# Nanobody changes against a PadR family regulator

The target is a PadR family transcriptional regulator from Bacillota.

Target sequence: MENNLQKHIPLTETMFLVLFTMLEENYGYKVSQDVEEITNGRIILGPGTLYGAINNLNKKGWIKLVNKDNSGKKVYIATDIGRELVSLEIKRMRNLVLKGEKKVKKEEDYE

Starting nanobody (both chains are numbered sequentially): QVQLVESGGGLVQAGGSLRLSCAASERTDSIDIMGWFRQAPGKEREFVAAILWKPGGPDYADSVKGRFTISRDNNKNTISLQMNSLKPEDTAVYYCAASLDVGDPTDPEDYDHWGQGTQVTVSS

Modelled complex:
């Protein structure tokens, strides 16, 4: 079934990062650790923001609960839709990066 | 089993400050969230602040934002609540709580362990 997922792009940075950390199985507190690590400390999620992002992604069907670990913590993974949204967002950002690099290189070459 | 013990409550004049502490038992490896709730007489228990126990940030109720600061010391297995600019409406029993998973930090039903509470009284 074809989905019109373009309407969901761009994702907010928080939603993208949380979804991205769940391309493989992941759980609540580790998601926060991963986001902080990926952003070199720029983004430090609080429990309300983390819960809100997970809940929103789950309601949209972009992630799903797959199990509980040995300590009873909920484990999530991106669904096929969630994975496609990550790919679309990466493509959008890549296009902007490519255009920006050409502009910066033209300045360097001219000078 | 996780046991939580609050301290630091007391009587203070409006505009004053108090610092609450909550010590968690040695079995803290499973805790994801710690938080503070309060309950005034005749009212339901209300969210004050929460923090992710491992690296992560805090959240606050709107009524305390800018006046209260939650912090953690993982080496001592404690959280603290610095309460500044206290008002008579802050008068309540303050409870420390812990959740073993990431749930709604403002929902008392999502917390697995509770302390016995410490009284904070703010006189006008």
């Amino acid at each position: 079934m074809e989905n019109n997922l373009q309407k969901h792009i761009p994702l907010t940075e928080t939603m993208f990062l949380v979804l991205f950390t769940m391309l493989e199985e992941n759980y609540g507190y580790k998601v926060s650790q991963d986001v902080e690590e990926i952003t070199n400390g720029r983004i430090i999620l609080g429990p309300g923001t983390l819960y809100g992002a997970i809940n929103n992604l789950n309601k949209k069907g972009w992630i799903k609960l797959v199990n509980k670990d040995n300590s009873g913590k909920k484990v999530y993974i991106a669904t096929d839709i969630g994975r496609e949204l990550v790919s679309l967002e990466i493509k959008r950002m890549r296009n902007l990066v490519l255009k920006g690099e050409k502009k910066v290189k033209k300045e360097e070459d001219y000078e | 089993q996780v046991q939580l013990v609050e301290s630091g409550g007391g009587l203070v004049q409006a505009g004053g400050s108090l610092r609450l502490s909550c010590a968690a038992s040695e079995r803290t490896d499973s805790i994801d969230i710690m938080g503070w709730f309060r309950q005034a007489p005749g009212k339901e228990r209300e969210f004050v602040a929460a923090i992710l126990w491992k690296p992560g940030g805090p959240d606050y109720a709107d009524s305390v934002k800018g006046r209260f600061t939650i912090s953690r010391d993982n080496n001592k297995n404690t959280i603290s609540l610095q309460m500044n600019s206290l008002k008579p409406e802050d008068t309540a029993v303050y409870y420390c709580a812990a959740s073993l998973d990431v749930g709604d930090p403002t929902d008392p039903e999502d917390y697995d362990h509770w302390g016995q509470g410490t009284q904070v009284t703010v006189s006008s």

Every structure and outcome here is a computed prediction, and none rests on a binding measurement.

## 1. Gly103Glu + Asp104Arg

Q: What does Gly103Glu + Asp104Arg do in the nanobody's CDR3?

A: The modelled interaction gets much weaker. Originally, Gly103 grazes the target's Tyr51 and Asp104 rests against it. The variant has no reliable predicted pose, so its contacts are unknown. Added bulk or rearranged charge could be responsible, and the starting design stays.

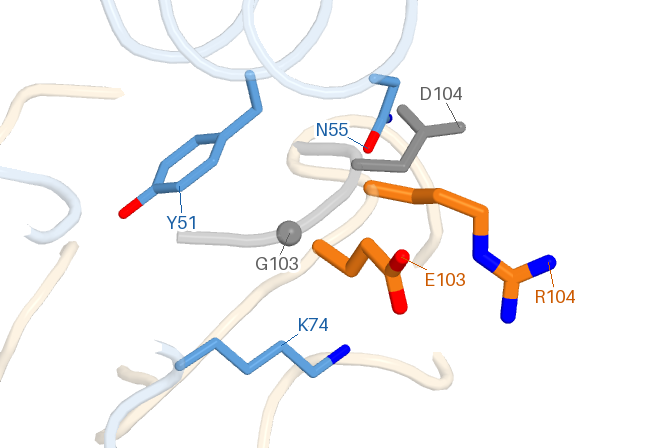
Gly103Glu + Asp104Arg near target Tyr51, Asn55 and Lys74, with old side chains gray, new ones orange and target residues blue. Each close-up shows one of several predicted models, with close polar atoms joined by dashes; the description keeps to bonds found in a majority of the models.

## 2. Pro55Lys

Q: How does Pro55Lys in CDR2 fare?

A: It strengthens the modelled interaction and becomes the best design so far. Lysine keeps proline's backbone hydrogen bond to the target's Ser32 and adds packing against Gln33 and Glu36. A long, positive side chain plausibly suits this polar, acidic patch of helix.

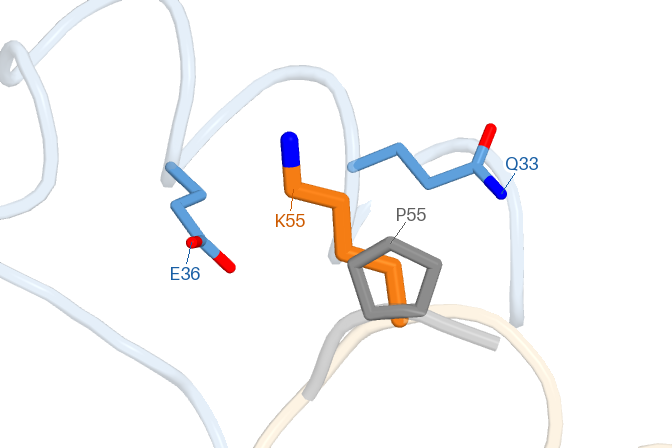
Pro55Lys beside target Gln33 and Glu36.

## 3. Gly103Arg

Q: What happens with Gly103Arg in CDR3?

A: The modelled interaction becomes far weaker, and Gly103 stays. Where glycine brushes the target's Tyr51, arginine makes a backbone hydrogen bond to Asn55. Binder Lys55 gains a salt bridge to target Glu36, but binder Ser30 and Leu100 lose their backbone bonds to target Lys73. The loop may need glycine's small size or backbone freedom.

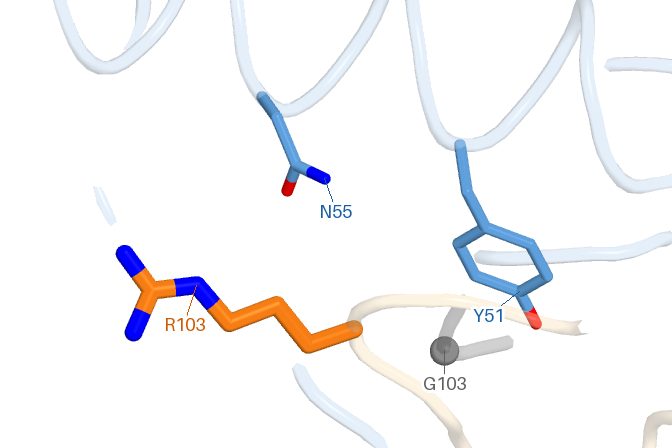
Gly103Arg with target Tyr51 and Asn55.

## 4. Ile33Phe + Gly57Ser

Q: What follows from Ile33Phe in CDR1 plus Gly57Ser in CDR2?

A: A much weaker modelled interaction rules the pair out. Ile33 normally lies against the target's Pro47, while Gly57 bonds backbone to backbone with Leu45. Either larger residue might crowd this close approach, but the variant cannot be placed with confidence.

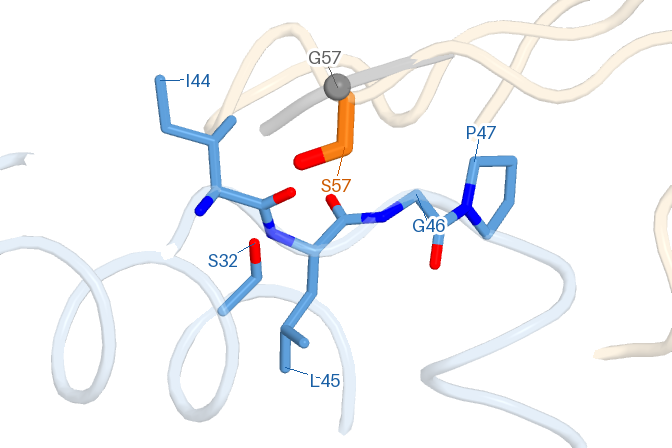
Gly57Ser, laid onto the earlier design's pose, near target Leu45, Gly46 and Pro47.

## 5. Asp32Gln + Val102Ala

Q: How about Asp32Gln in CDR1 with Val102Ala in CDR3?

A: The modelled interaction weakens, so neither is kept. Neutral glutamine hydrogen-bonds to the backbone of the target's Tyr29 but gives up aspartate's salt bridge to Lys73. Valine fits against target Gly28, Tyr29, Leu50 and Tyr51, whereas alanine only skims Gly28 and Tyr51. Either loss could outweigh the salt bridges gained elsewhere.

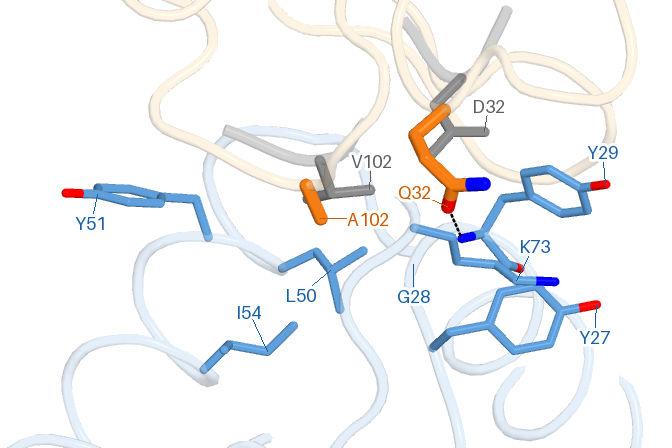
Asp32Gln + Val102Ala among target Gly28, Tyr29, Leu50, Tyr51 and Lys73.

## 6. Leu52Met + Val102Tyr

Q: What is the effect of Leu52Met in CDR2 with Val102Tyr in CDR3?

A: The modelled interaction is weaker, and both are dropped. Methionine keeps leucine's contacts with the target's Gly46, Pro47 and Leu50 and adds Tyr29. Tyrosine at 102 loses target Tyr29 and Leu50 but reaches Ile54, Lys74 and Tyr76, hydrogen-bonding to the last. These broader contacts do not explain the decline.

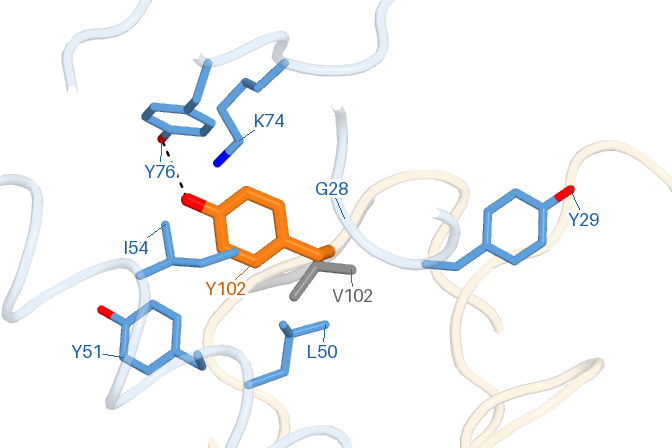
Val102Tyr near target Tyr51, Ile54, Lys74 and Tyr76.

## 7. Ile33Leu + Asp101Glu

Q: What comes of Ile33Leu in CDR1 with Asp101Glu in CDR3?

A: They weaken the modelled interaction and are set aside. Leucine meets the target's Pro47 as isoleucine does. Glutamate leans on target Lys74, losing aspartate's packing on Lys73 and its hydrogen bond to the Lys74 backbone. The extra carbon may misplace the acid group, though neither change is tested alone.

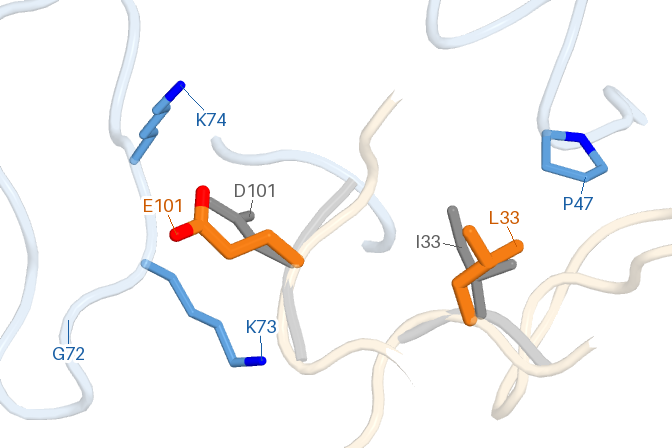
Asp101Glu + Ile33Leu with target Pro47, Lys73 and Lys74.

## 8. Leu52Phe

Q: How does Leu52Phe in CDR2 compare?

A: The modelled interaction is about the same, so Leu52 remains. The ring keeps leucine's contacts and extends to the target's Tyr29, Ser32 and Leu45. New polar bonds form elsewhere, while binder Lys55 stops packing on target Gln33. There seems to be room for the ring, without a clear benefit.

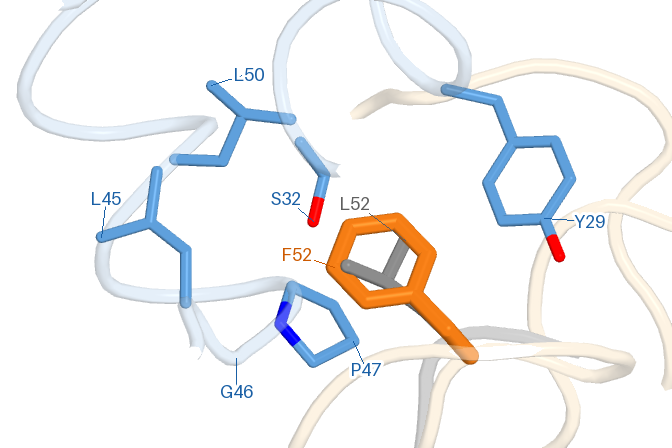
Leu52Phe among target Tyr29, Ser32, Leu45, Gly46, Pro47 and Leu50.

## 9. Leu52Tyr + Pro58Gly

Q: Where does Leu52Tyr + Pro58Gly in CDR2 lead?

A: To a far weaker modelled interaction, with no dependable pose, so the pair is discarded. Leu52 sits against the target's Gly46, Pro47 and Leu50, and Pro58 lightly touches the first two. Since phenylalanine fits at 52, tyrosine's hydroxyl or a loop loosened by glycine is a likelier cause than the ring itself.

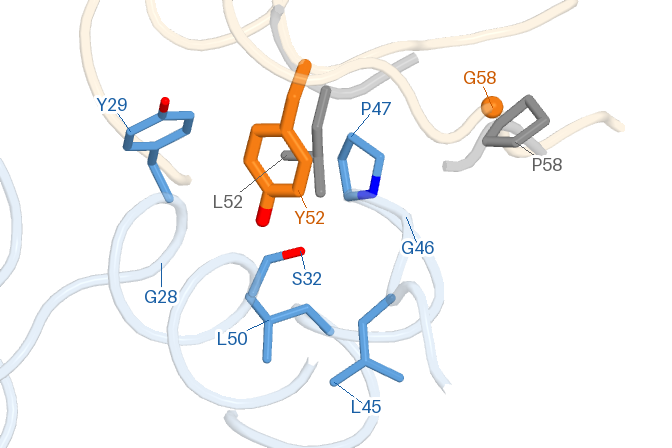
Leu52Tyr + Pro58Gly near target Gly46, Pro47 and Leu50.

## 10. Gly56Ser + Val102Gln

Q: What about Gly56Ser in CDR2 with Val102Gln in CDR3?

A: The modelled interaction weakens sharply, and neither carries forward. Gly56 skims the target's Ser32, Glu36, Ile44 and Leu45, while Val102 occupies a largely nonpolar patch. Serine might strain the loop, or glutamine's polar amide might suit that patch poorly. The pose is too uncertain to tell.

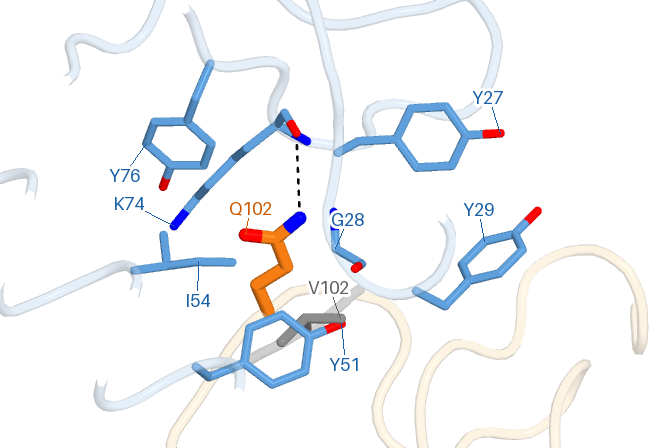
Val102Gln near target Gly28, Tyr29 and Tyr51.

## 11. Asp32Gly + Leu100Asp

Q: How does Asp32Gly in CDR1 fare alongside Leu100Asp in CDR3?

A: The pair gives a weaker modelled interaction and is not kept. Glycine loses the salt bridge to the target's Lys73 and hardly reaches Tyr29. Asp100 retains leucine's backbone bond to Lys73. The new acid forms no replacement bridge, which may account for the result.

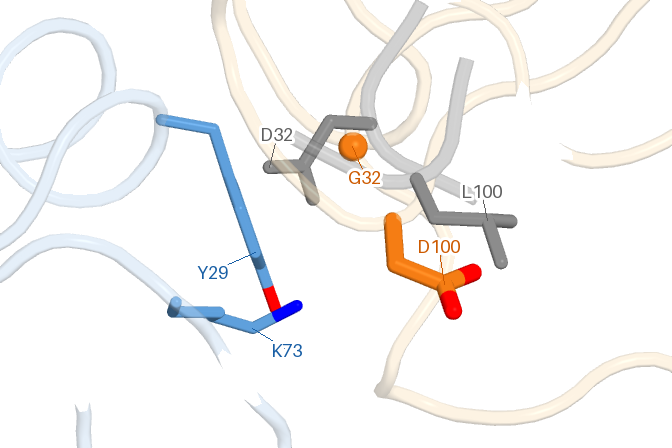
Asp32Gly + Leu100Asp with target Tyr29 and Lys73.

## 12. Leu100Asp + Asp104Phe

Q: What does Leu100Asp + Asp104Phe do in CDR3?

A: It makes the modelled interaction much weaker and is dropped. Beforehand, Leu100 bonds through its backbone to the target's Lys73, and Asp104 rests on Tyr51. A ring at 104 could in principle stack on that tyrosine, but no trustworthy pose emerges, and the two changes cannot be separated.

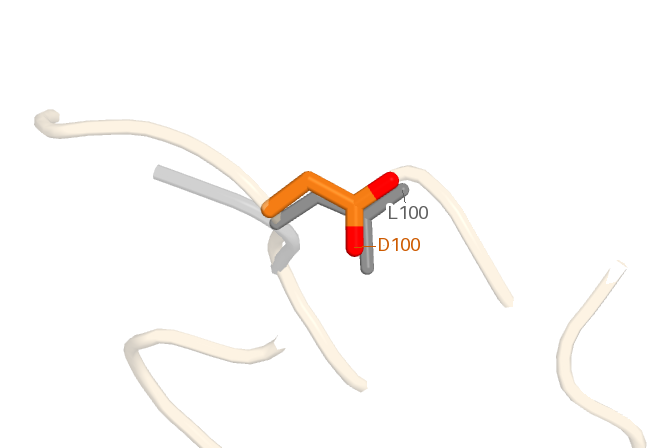
Leu100Asp, with no target residue close enough to be drawn.

## 13. Asp32Ala + Pro105Phe

Q: What results from Asp32Ala in CDR1 with Pro105Phe in CDR3?

A: A far weaker modelled interaction, so both are left behind. Alanine still meets the target's Tyr29 but cannot form the Lys73 salt bridge, and binder Leu100 also loses its bond to Lys73. Phenylalanine keeps proline's contacts with target Pro47, Gly48 and Tyr51. The lost charge pair or the added bulk may be responsible.

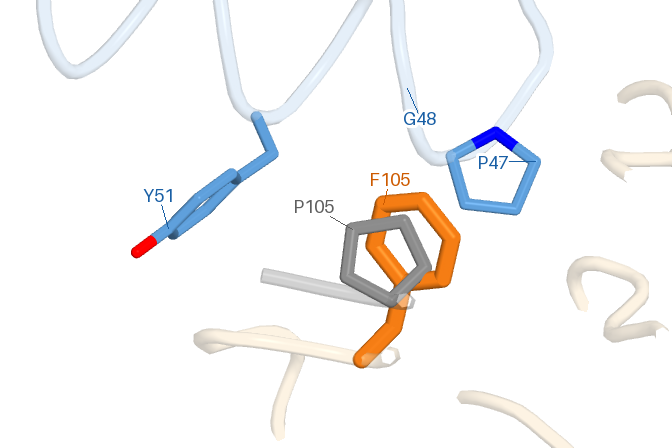
Pro105Phe against target Pro47, Gly48 and Tyr51.

## 14. Ile51Val + Asp59Gln

Q: How does Ile51Val + Asp59Gln in CDR2 turn out?

A: The modelled interaction gets weaker, and the originals stay. Binder position 51 only grazes the target's Pro47 either way. Gln59 keeps the hydrogen bond to target Gly48's backbone but loses packing on Gly46. A short acid may better suit this helix start, where backbone NH groups are typically exposed.

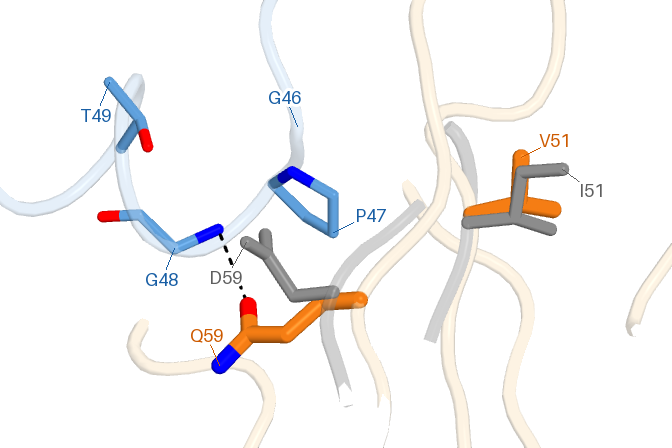
Asp59Gln + Ile51Val near target Gly46, Pro47, Gly48 and Thr49.

## 15. Pro105Val

Q: What does Pro105Val do in CDR3?

A: It weakens the modelled interaction, so Pro105 remains. Valine holds on to the target's Pro47 and Gly48 but loses Tyr51, and binder Lys55 trades packing on target Gln33 for a backbone bond to Tyr29. Losing the tyrosine contact or proline's rigidity may matter in this setting.

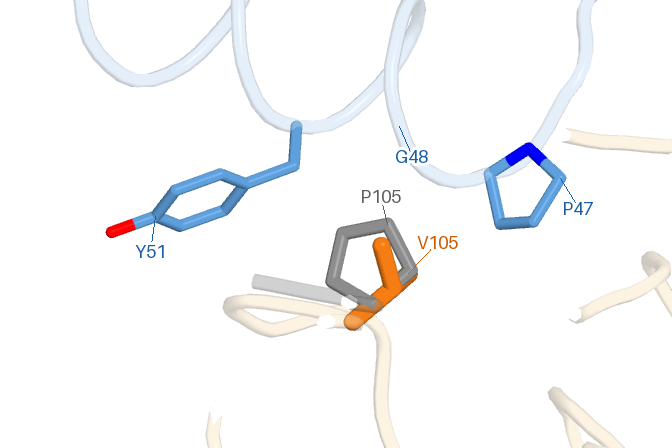
Pro105Val with target Pro47, Gly48 and Tyr51.

## 16. Leu52Phe + Pro105Val

Q: What happens when Leu52Phe and Pro105Val are combined?

A: The modelled interaction gets stronger, making this the best design so far. Phe52 again adds the target's Tyr29, Ser32 and Leu45, and Val105 again loses Tyr51. Binder Lys55 now forms a salt bridge to target Glu36, and binder Asp59 shifts its packing from target Pro47 to Gly48. Neither change helps alone, so the pair may allow a slightly different seating.

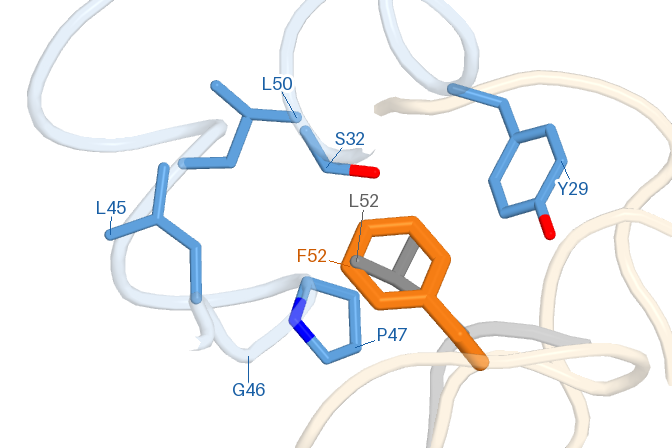
Leu52Phe with target Tyr29, Ser32, Leu45, Gly46, Pro47 and Leu50.

## 17. Leu100Glu + Asp110Glu

Q: How does Leu100Glu + Asp110Glu in CDR3 fare?

A: A stronger modelled interaction makes this variant the best design so far. Position 100 keeps its backbone bond to the target's Lys73, and 110 has no lasting target contact before or after. The contacts do not explain the gain. Extra negative charge near target Lys73 and Lys74 might help, although both variants with Asp100 fare worse.

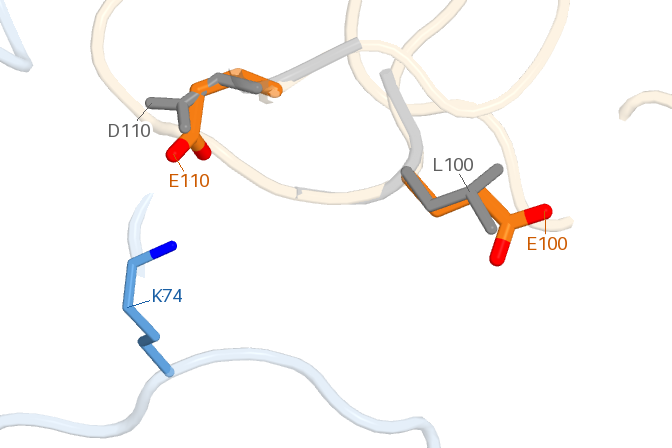
Leu100Glu + Asp110Glu with target Lys74.

## 18. Gly103Asp + Asp104Glu

Q: What is the effect of Gly103Asp + Asp104Glu in CDR3?

A: The modelled interaction ends up much weaker, and the pair is dropped. Asp103 gains a backbone bond to the target's Asn55 and a salt bridge to Lys74, but Glu104 leaves Tyr51. Binder Lys55 loses its bonds to target Gln33 and Glu36, and binder Glu100 its bond to Lys73. The local gains may come at the cost of the overall fit.

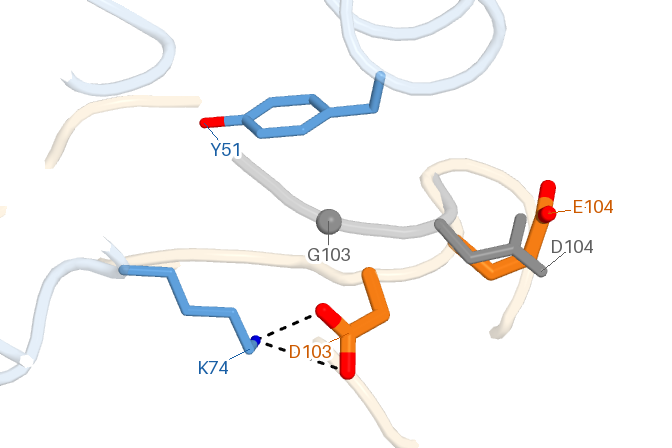
Gly103Asp + Asp104Glu near target Tyr51 and Lys74.

## The final design

The best design overall is variant 17, carrying Leu52Phe + Pro55Lys + Leu100Glu + Pro105Val + Asp110Glu. Its modelled interaction is much stronger than the starting design's, and its interface is predicted with confidence.

Final sequence: QVQLVESGGGLVQAGGSLRLSCAASERTDSIDIMGWFRQAPGKEREFVAAIFWKKGGPDYADSVKGRFTISRDNNKNTISLQMNSLKPEDTAVYYCAASEDVGDVTDPEEYDHWGQGTQVTVSS

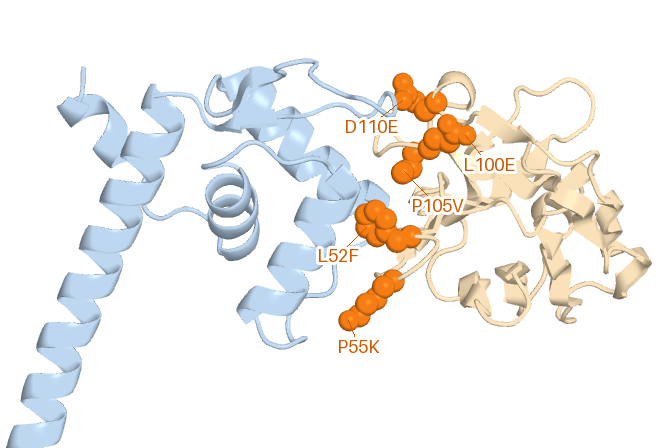
The final complex, with the target pale blue, the binder pale orange and side chains that differ from the start as orange spheres.

## What this target wants

The predictions favor nonpolar side chains on the target surface around Tyr29, Pro47, Leu50 and Tyr51: the binder's Ile33, a compact Val102, and Phe52 paired with Val105. Binder Asp104 adds packing on target Tyr51.

They also favor matched charges around that surface. Binder Lys55 pairs with target Glu36, while binder Asp32 and Asp101 pair with target Lys73 and Lys74, with binder Glu100 nearby. Binder Asp59 hydrogen-bonds to target Gly48 and Thr49.

They disfavor replacing binder Gly103, removing the acid at 32, lengthening the aspartates at 59, 101 and 104, or altering Gly56, Gly57 and Pro58. Of these, only Gly103 is changed in isolation, so the other warnings are less certain.